Target, kynurenine formamidase from Actinomycetes (possibly one domain of it): MKIYDLTLPIHPDMLHWGKKPEIHIVESIERGDASNVTRWLIGAHTGTHVDAPHHFVNGAQAVDEIELETLVGQTAVVDMLGVEGDITVDDLEAAGVRGKERVLFKTTNSAPGGPLHLTEKVPDWVGVTPDAAQWIVDNGVKLVGIDYLTIEAPSHTDTWKTHDVLLRAGVIIVENLVLTDVPAQEHFMVCLPAKLKGADGAFARTVLIDQD

Starting binder, a 125-residue nanobody (VHH): QVQLQESGGGLVQAGGSLRLSCTTSGFTSDRYVVSWFRQAPGEEREFVGAIFLARGSTDYADSVKGRFTISRDNAKNTFYLQMNSLKTEDTAVYYCAAAFPRPPGGGDVDGYDYWGQGTQVTVSS

Co-folded model of the target and the binder:
């Protein structure tokens, strides 16, 4: 059995959107306390995380309401290493995404030296266009993942339309996946967000499992 | 490094007009959004409007729609906020800011990585 860990570590200096994580040390054995205890202030969309429909559609399905069968199961890691910037409808068709239930896009974002491995945002990344998002919805895909801070295509960030199209249709988004050493093929995924009641998203320990 | 510098603030009578400038440098692509925010004394910074470099599209807060216009002069790397029909409620320090990509919701201060120093606009009655 081989397990790929797709999850970014969460820490105060991580690549982040908006307010960075904070750690408050409550108890420390090193300073003479009986235990180590911390409190964390972490945004729901920090690190490797799930976006629920509630993120963009008020009152829609929250992260704790997502069916486990959507988050756990056979999943295609799709080779998008040849794409610069925009994953288009043509790219989806060429890569054989039709008929897949769960897809994770492996891009240059997570390649060695790519944007995912930096501590600061950069203007050049790979994301999914709104038309490609609509194609994903129309073809019955239930979950889509990307290896960067956002699934939005760099050419269309002014609208956040990719999120809106996907989440309004109930397609689950996973962002900040670490796909660097993951073969582009079918895997069994386990993507488990923290069960934050009513939340718009949650950080998620995400793995792919290959049976021997 | 991205840098922004505002200018053009001052004192103006209600009903009057004023144009603010935001001179920029260090953009490495057209994927930035440039936005104007304002802050009245004792208040939090509030979104005024944005221009998206990739397509030149604009977005405005409801309180300024139809009165304020954002434009761009690529030759001078400068963005303008044209403020017409000014009201005393428009009195604030005005900031330009930049981010990539646009923060969700458009007006989240925490999503902007680069800020100017601010310029004071005072609208007298």
């Amino acid at each position: 059995m081989k397990i790929y860990d797709l999850t970014l570590p969460i820490h105060p200096d991580m690549l982040h959107w908006g307010k960075k994580p904070e750690i408050h040390i409550v108890e420390s054995i090193e300073r003479g306390d009986a235990s180590n205890v911390t409190r964390w202030l972490i945004g729901a969309h920090t690190g490797t995380h799930v976006d629920a429909p509630h993120h963009f559609v008020n009152g829609a399905q929250a992260v704790d309401e997502i069916e486990l069968e959507t988050l756990v199961g056979q999943t295609a890691v799709v080779d998008m290493l040849g794409v610069e910037g925009d994953i288009t409808v043509d790219d989806l068709e060429a890569a054989g995404v039709r008929g897949k239930e769960r897809v994770l896009f492996k891009t240059t974002n997570s390649a060695p030296g790519g944007p995912l491995h930096l501590t600061e945002k950069v203007p050049d990344w790979v994301g999914v266009t709104p038309d490609a998002a609509q194609w994903i919805v129309d073809n019955g895909v239930k979950l889509v993942g990307i290896d960067y801070l956002t699934i939005e295509a760099p050419s269309h960030t002014d609208t956040w339309k990719t999120h809106d199209v996907l989440l309004r249709a109930g397609v689950i988004i996973v962002e900040n996946l670490v796909l660097t050493d993951v073969p582009a093929q079918e895997h069994f995924m386990v993507c488990l967000p923290a069960k934050l009641k009513g939340a718009d998203g949650a950080f998620a320990r995400t793995v792919l499992i290959d049976q021997d | 490094q991205v840098q922004l510098q505002e200018s053009g603030g001052g004192l103006v009578q209600a009903g009057g007009s004023l144009r603010l400038s935001c001179t920029t440098s260090g953009f490495t692509s057209d994927r930035y959004v440039v936005s104007w925010f304002r802050q009245a004394p004792g208040e939090e910074r509030e979104f005024v409007g944005a221009i998206f470099l990739a397509r030149g599209s604009t977005d405005y807060a409801d309180s300024v729609k139809g009165r304020f216009t954002i434009s761009r002069d690529n030759a001078k790397n400068t963005f303008y906020l044209q403020m017409n029909s000014l009201k005393t409620e428009d009195t604030a320090v005005y900031y330009c800011a930049a981010a990539f990509p646009r923060p969700p919701g458009g007006g989240d201060v925490d999503g902007y990585d680069y800020w100017g120093q601010g310029t004071q606009v005072t609208v007298s009655s």

The site lay across target loops around Trp17 to Lys19, Lys121 to Trp125 and Pro154 to Trp160. The binder's CDR1 met target Pro123, Asp124 and Pro154, its CDR2 gathered around target Asp158, and its CDR3 lay against target Trp17, Lys121, Trp125 and Trp160. Numbering is sequential along each chain and follows no antibody scheme.

All structures and binding changes described here were computed, not measured. Each design was made from, and compared with, the best so far, called the reference.

## Design 1

In silico, Arg31Lys/Val109Glu left affinity about the same. In CDR1, Arg31 had formed a salt bridge with target Asp124 and rested against Pro123 and Pro154, while Val109 in CDR3 had no lasting contact. The variant could not be placed reliably, but lysine kept the positive charge, which may have been enough. The starting binder remained the reference.

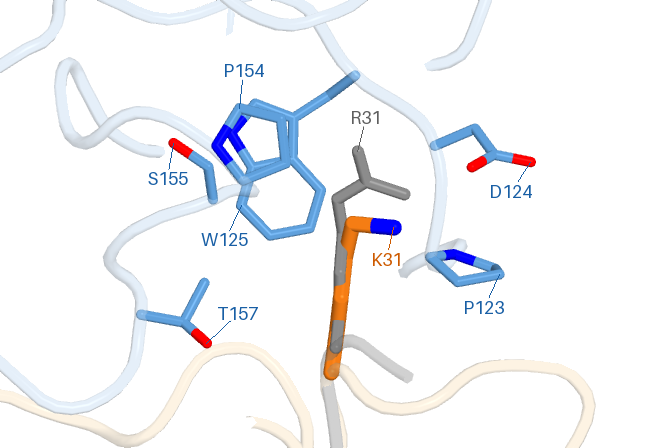
Arg31Lys, with the old side chain gray, the new one orange, and target residues including Pro123, Asp124 and Pro154 blue. Throughout, dashed lines are the polar contacts of just the one model drawn; the description keeps to bonds found in a majority of the models.

## Design 2

With Ala54Arg/Arg102Met applied, binding was predicted to stay roughly flat, and neither mutation was kept. Ala54 in CDR2 had no stable partner. Arg102 in CDR3 had hydrogen-bonded to the backbone of target Asp158 and, through its own backbone, to target Trp160. The new contacts were uncertain, but the arginine side chain at 102 appeared replaceable.

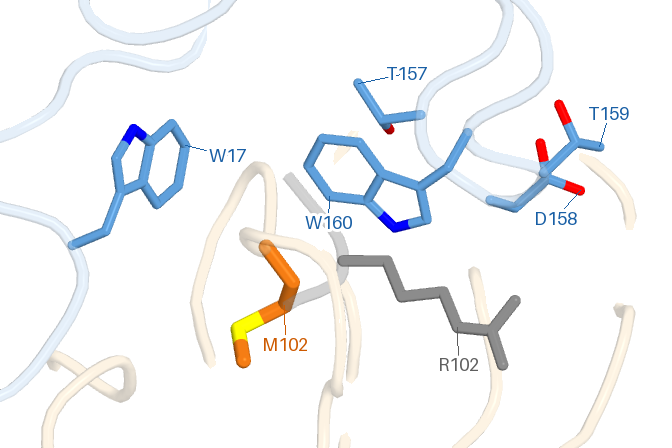
Arg102Met near target Trp17, Asp158 and Trp160.

## Design 3

For Phe100Leu, modelled binding was essentially unchanged, so the reference stood. This CDR3 ring had lain against target Lys121, Val122, Pro123 and Trp125. No dependable pose emerged, though a smaller hydrophobic side chain plausibly covered enough of that patch.

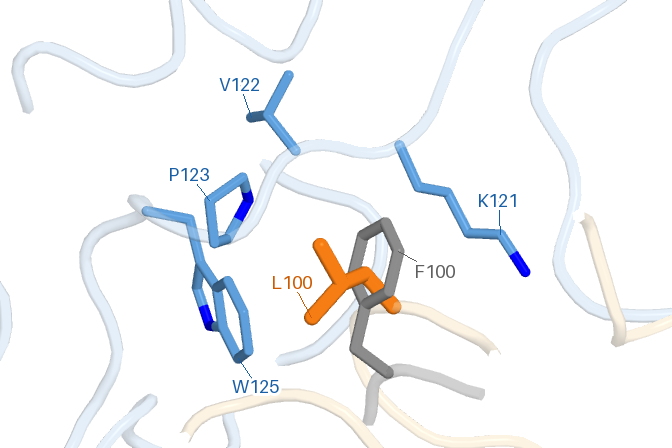
Phe100Leu beside target Lys121, Val122, Pro123 and Trp125.

## Design 4

In silico, Asp110Trp lowered affinity and was dropped. Asp110 in CDR3 had sat against target Gly18. A bulky indole may have fitted poorly so near the target backbone, although its position was unresolved.

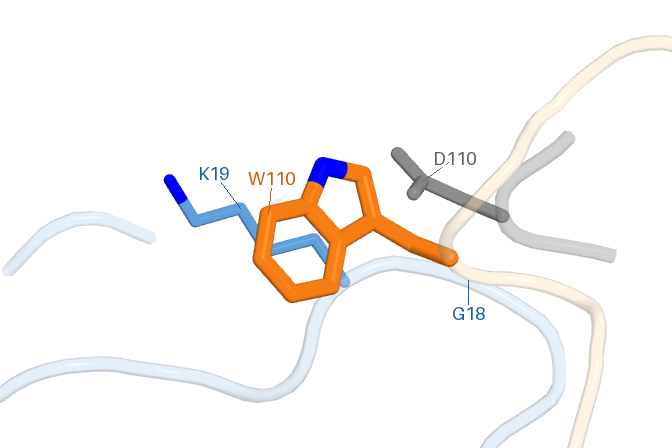
Asp110Trp beside target Gly18 and Lys19.

## Design 5

When Arg31Phe/Asp113Pro was applied, predicted binding went down. Binder Arg31 had paired with target Asp124, and Asp113 in CDR3 with target Lys121. Neither replacement could form a salt bridge, and proline may also have strained the loop. Without a reliable structure or single mutants, these costs could not be separated.

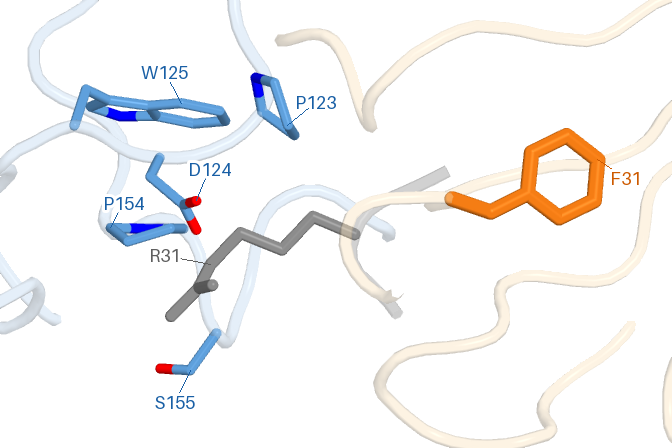
Arg31Phe laid onto the reference pose, near target Pro123, Asp124 and Pro154.

## Design 6

For Pro104Phe/Gly111Asp, computed binding deteriorated relative to the reference. In CDR3, Pro104 had nestled against target Trp17 and Trp160, while Gly111 only grazed target Lys121. Proline stacks well on aromatic rings and stiffens a loop, so its loss was one possible cause and the added charge another. The variant's pose was too uncertain to decide between them.

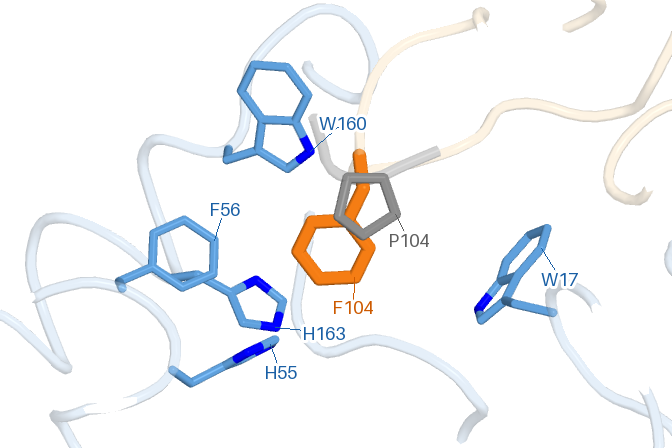
Pro104Phe among target residues including Trp17, Phe56 and Trp160.

## Design 7

In silico, Phe100Asn weakened affinity. Its contacts could not be established, but the comparison with leucine was informative. The two replacements are similar in size and only the polar one did harm, suggesting that the patch around target Val122 and Pro123 preferred a hydrophobic partner.

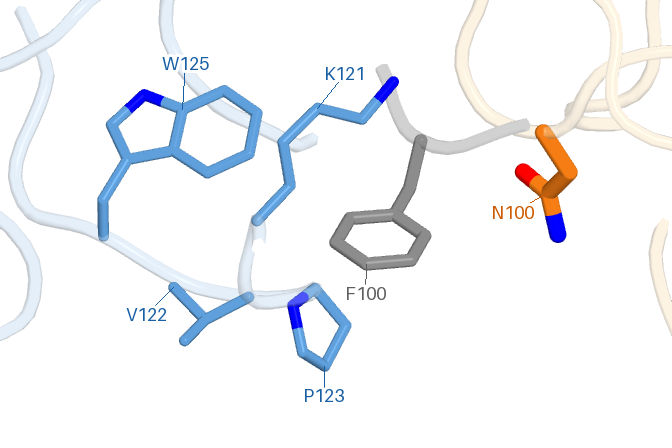
Phe100Asn beside target Lys121, Val122, Pro123 and Trp125.

## Design 8

With Pro104Leu/Asp110Ser in place, binding was expected to fall. The original residues had touched target Trp17 and Trp160, and target Gly18, respectively, and no trustworthy arrangement was found for their replacements. Both positions had figured in earlier losses, so either mutation could have been responsible.

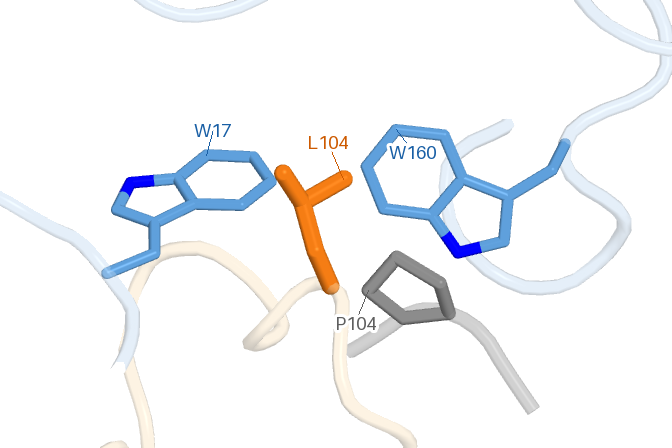
Pro104Leu with target Trp17 and Trp160.

## Design 9

For Arg31Val/Arg55Trp/Pro101Ala, predicted binding worsened, leaving the starting binder as the reference. Arg55 in CDR2 had formed a salt bridge with target Asp158, touched His156 and hydrogen-bonded to the Ser155 backbone. Pro101 in CDR3 had fitted against target Trp17, Trp125 and Thr157. The new pose was unclear, but removing that ring and two salt-bridging arginines offered several possible causes.

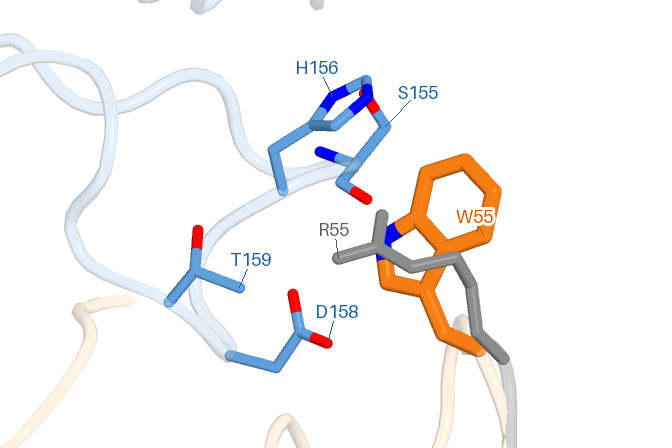
Arg55Trp laid onto the reference pose, near target Ser155, His156 and Asp158.

## Design 10

In silico, Arg102Pro/Gly111Phe raised affinity, and this design became the reference. Where glycine had only brushed the target, Phe111 lay against target Trp17 and Gly18. Pro102 traded arginine's hydrogen bond to target Asp158 for packing against it, and kept the backbone bond to target Trp160. Added aromatic contact and a stiffer CDR3 were both plausible benefits, though neither was isolated.

Elsewhere, binder Arg31 gained hydrogen bonds to the backbone of target Pro123 and Pro154, and the binder's Phe100 backbone gained one to target Lys121. In CDR2, Arg55 and Ser57 lost their hydrogen bonds to target Ser155 and Asp158, respectively.

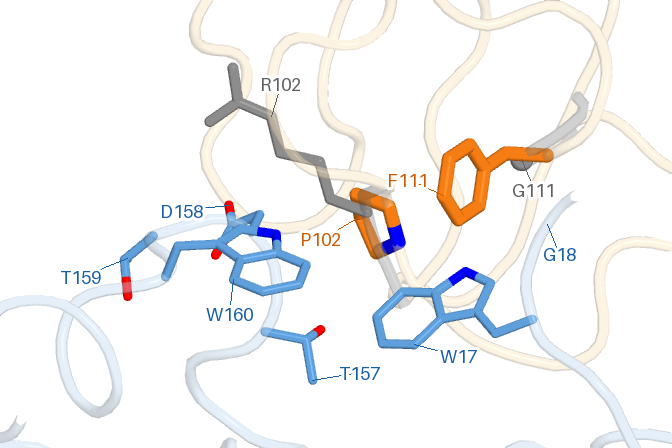
Arg102Pro/Gly111Phe with target Trp17, Gly18, Asp158 and Trp160.

## Design 11

When Arg31Gly/Phe111Asp was applied to the new reference, modelled binding went down. No firm pose was obtained, but glycine had no side chain to reach target Pro123, Asp124 or Pro154, and aspartate put a charge where a ring had met target Trp17. Either change could have accounted for the loss.

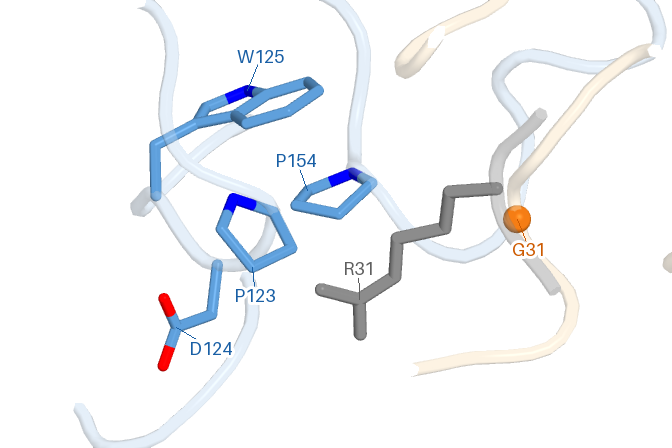
Arg31Gly near target Pro123, Asp124, Trp125 and Pro154.

## Design 12

For Phe100Gln/Pro104Leu, computed binding declined. Gln100 only skimmed target Lys121, giving up the backbone hydrogen bond and the packing along Lys121 to Pro123. Leu104 touched target Thr159 and Trp160 and made a backbone-to-backbone bond with Thr157, while binder Pro102 switched its backbone bond from target Trp160 to Thr157. The lost packing echoed the result for Phe100Asn, although the rearranged loop may also have contributed.

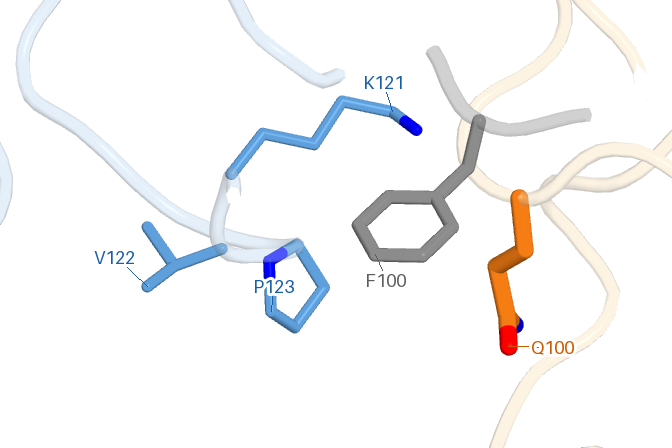
Phe100Gln beside target Lys121, Val122 and Pro123.

## Design 13

In silico, Arg31Met/Asp113Arg lowered affinity sharply. Methionine could not reproduce arginine's hydrogen bonds or its salt bridge to target Asp124, and Arg113 reversed the charge that had complemented target Lys121. Repulsion on top of lost attraction might explain the size of the drop, but there was no reliable structure to confirm it.

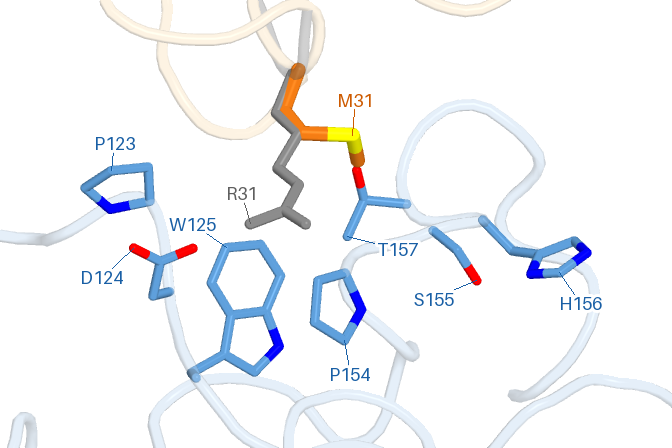
Arg31Met laid onto the reference pose, near target Pro123, Asp124 and Pro154.

## Design 14

With Thr28Val/Pro101Ala applied, binding was predicted to fall. Thr28 in CDR1 had scarcely reached target Pro123, whereas Pro101 had been seated against target Trp17, Trp125 and Thr157. Losing the proline seemed the likelier cause, though it was not tested alone and the new contacts were unknown.

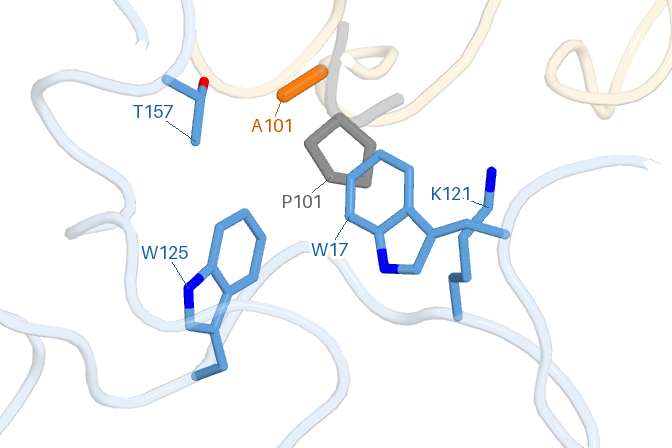
Pro101Ala among target Trp17, Lys121, Trp125 and Thr157.

## Design 15

For Pro101Val/Asp113Asn, modelled binding deteriorated greatly, and Design 10 remained the reference. Valine was hydrophobic but lacked proline's ring and backbone constraint, while asparagine kept aspartate's shape without its charge for target Lys121. The variant could not be positioned with certainty, but rough resemblance seemed insufficient at one or both positions.

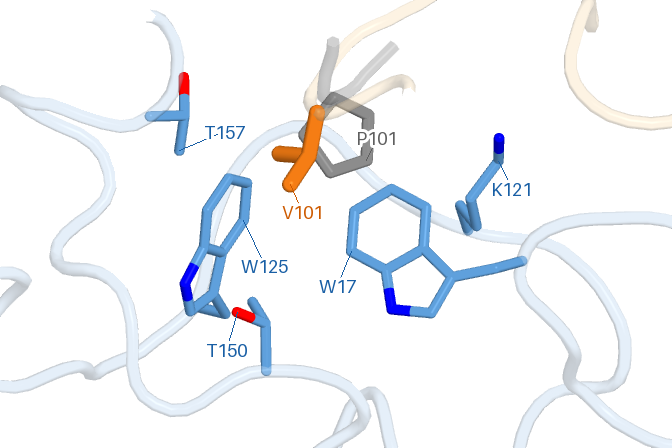
Pro101Val among target Trp17, Lys121, Trp125 and Thr157.

## Design 16

In silico, Phe100Leu raised affinity on this background and was carried into the reference. Leu100 kept the backbone hydrogen bond to target Lys121 and the packing against Val122 and Pro123. Binder Arg31 lost its bond to target Pro154, and binder Pro102 its contact with target Asp158, so the contacts did not explain the gain. The same mutation had been neutral in Design 3, suggesting that its value depended on the altered CDR3.

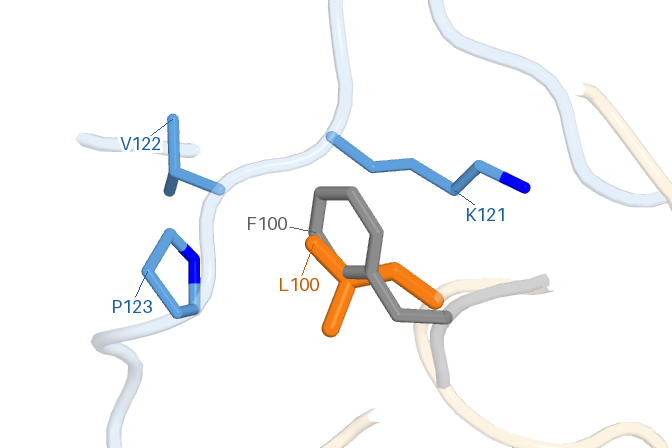
Phe100Leu beside target Lys121, Val122 and Pro123.

## Design 17

When Arg31Asn/Ala54Arg/Val109Pro was applied, predicted binding rose greatly, and all three mutations were kept. Asn31 hydrogen-bonded to the backbone of target Pro123 and Pro154, while Arg54 took over the salt bridge to target Asp124. Two residues thus appeared to share the former work of Arg31. This might explain why Ala54Arg brought no evident gain in Design 2, where Arg31 was still present. Pro109 made no persistent contact but may have shaped CDR3, and no mutation could be credited alone.

Binder Ser57 regained its bond to target Asp158, and binder Pro101 and Pro103 picked up target Lys121 and Trp17, respectively. In exchange, Leu100 lost target Lys121 and Val122, and Pro101 lost target Thr157.

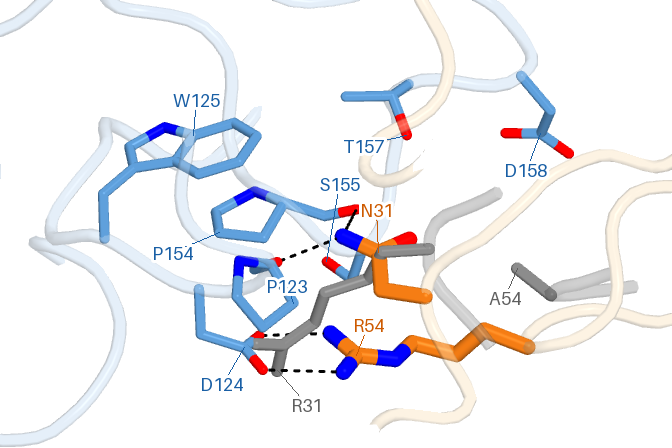
Arg31Asn/Ala54Arg with target Pro123, Asp124, Pro154 and Asp158.

## What the predictions favored

The best design overall was Design 17: QVQLQESGGGLVQAGGSLRLSCTTSGFTSDNYVVSWFRQAPGEEREFVGAIFLRRGSTDYADSVKGRFTISRDNAKNTFYLQMNSLKTEDTAVYYCAAALPPPPGGGDPDFYDYWGQGTQVTVSS

It carried Arg31Asn/Ala54Arg/Phe100Leu/Arg102Pro/Val109Pro/Gly111Phe and was predicted to bind far better than the start, with moderate confidence in its modelled interface.

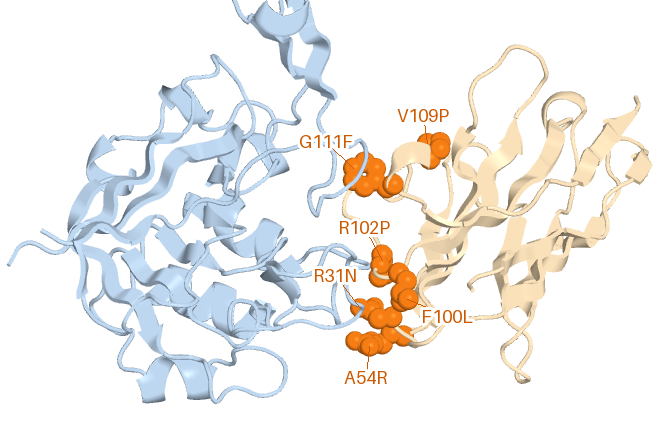
The final complex, with the target pale blue, the binder pale orange and side chains that differ from the start as orange spheres.

The predictions favored a hydrophobic, proline-rich CDR3. Binder prolines 101 to 104 together covered target Trp17, Trp125, Thr157 and Trp160, with leucine at 100 against target Pro123 and an aromatic ring at 111 against target Trp17 and Gly18. Around this core they favored polar partners: a hydrogen-bond donor at binder position 31 for the target backbone, Arg54 for target Asp124, and Arg55 and Ser57, alongside Phe52, for target Asp158.

They disfavored a polar amide at binder position 100 and tryptophan at 110. On the weaker evidence of combined mutations, they also disfavored replacing Pro101 or Pro104, aspartate at 111, and glycine or hydrophobic residues at 31. Every design that replaced binder Asp113 was predicted to bind less well, so keeping that acid looked prudent, although its salt bridge was not among the final contacts.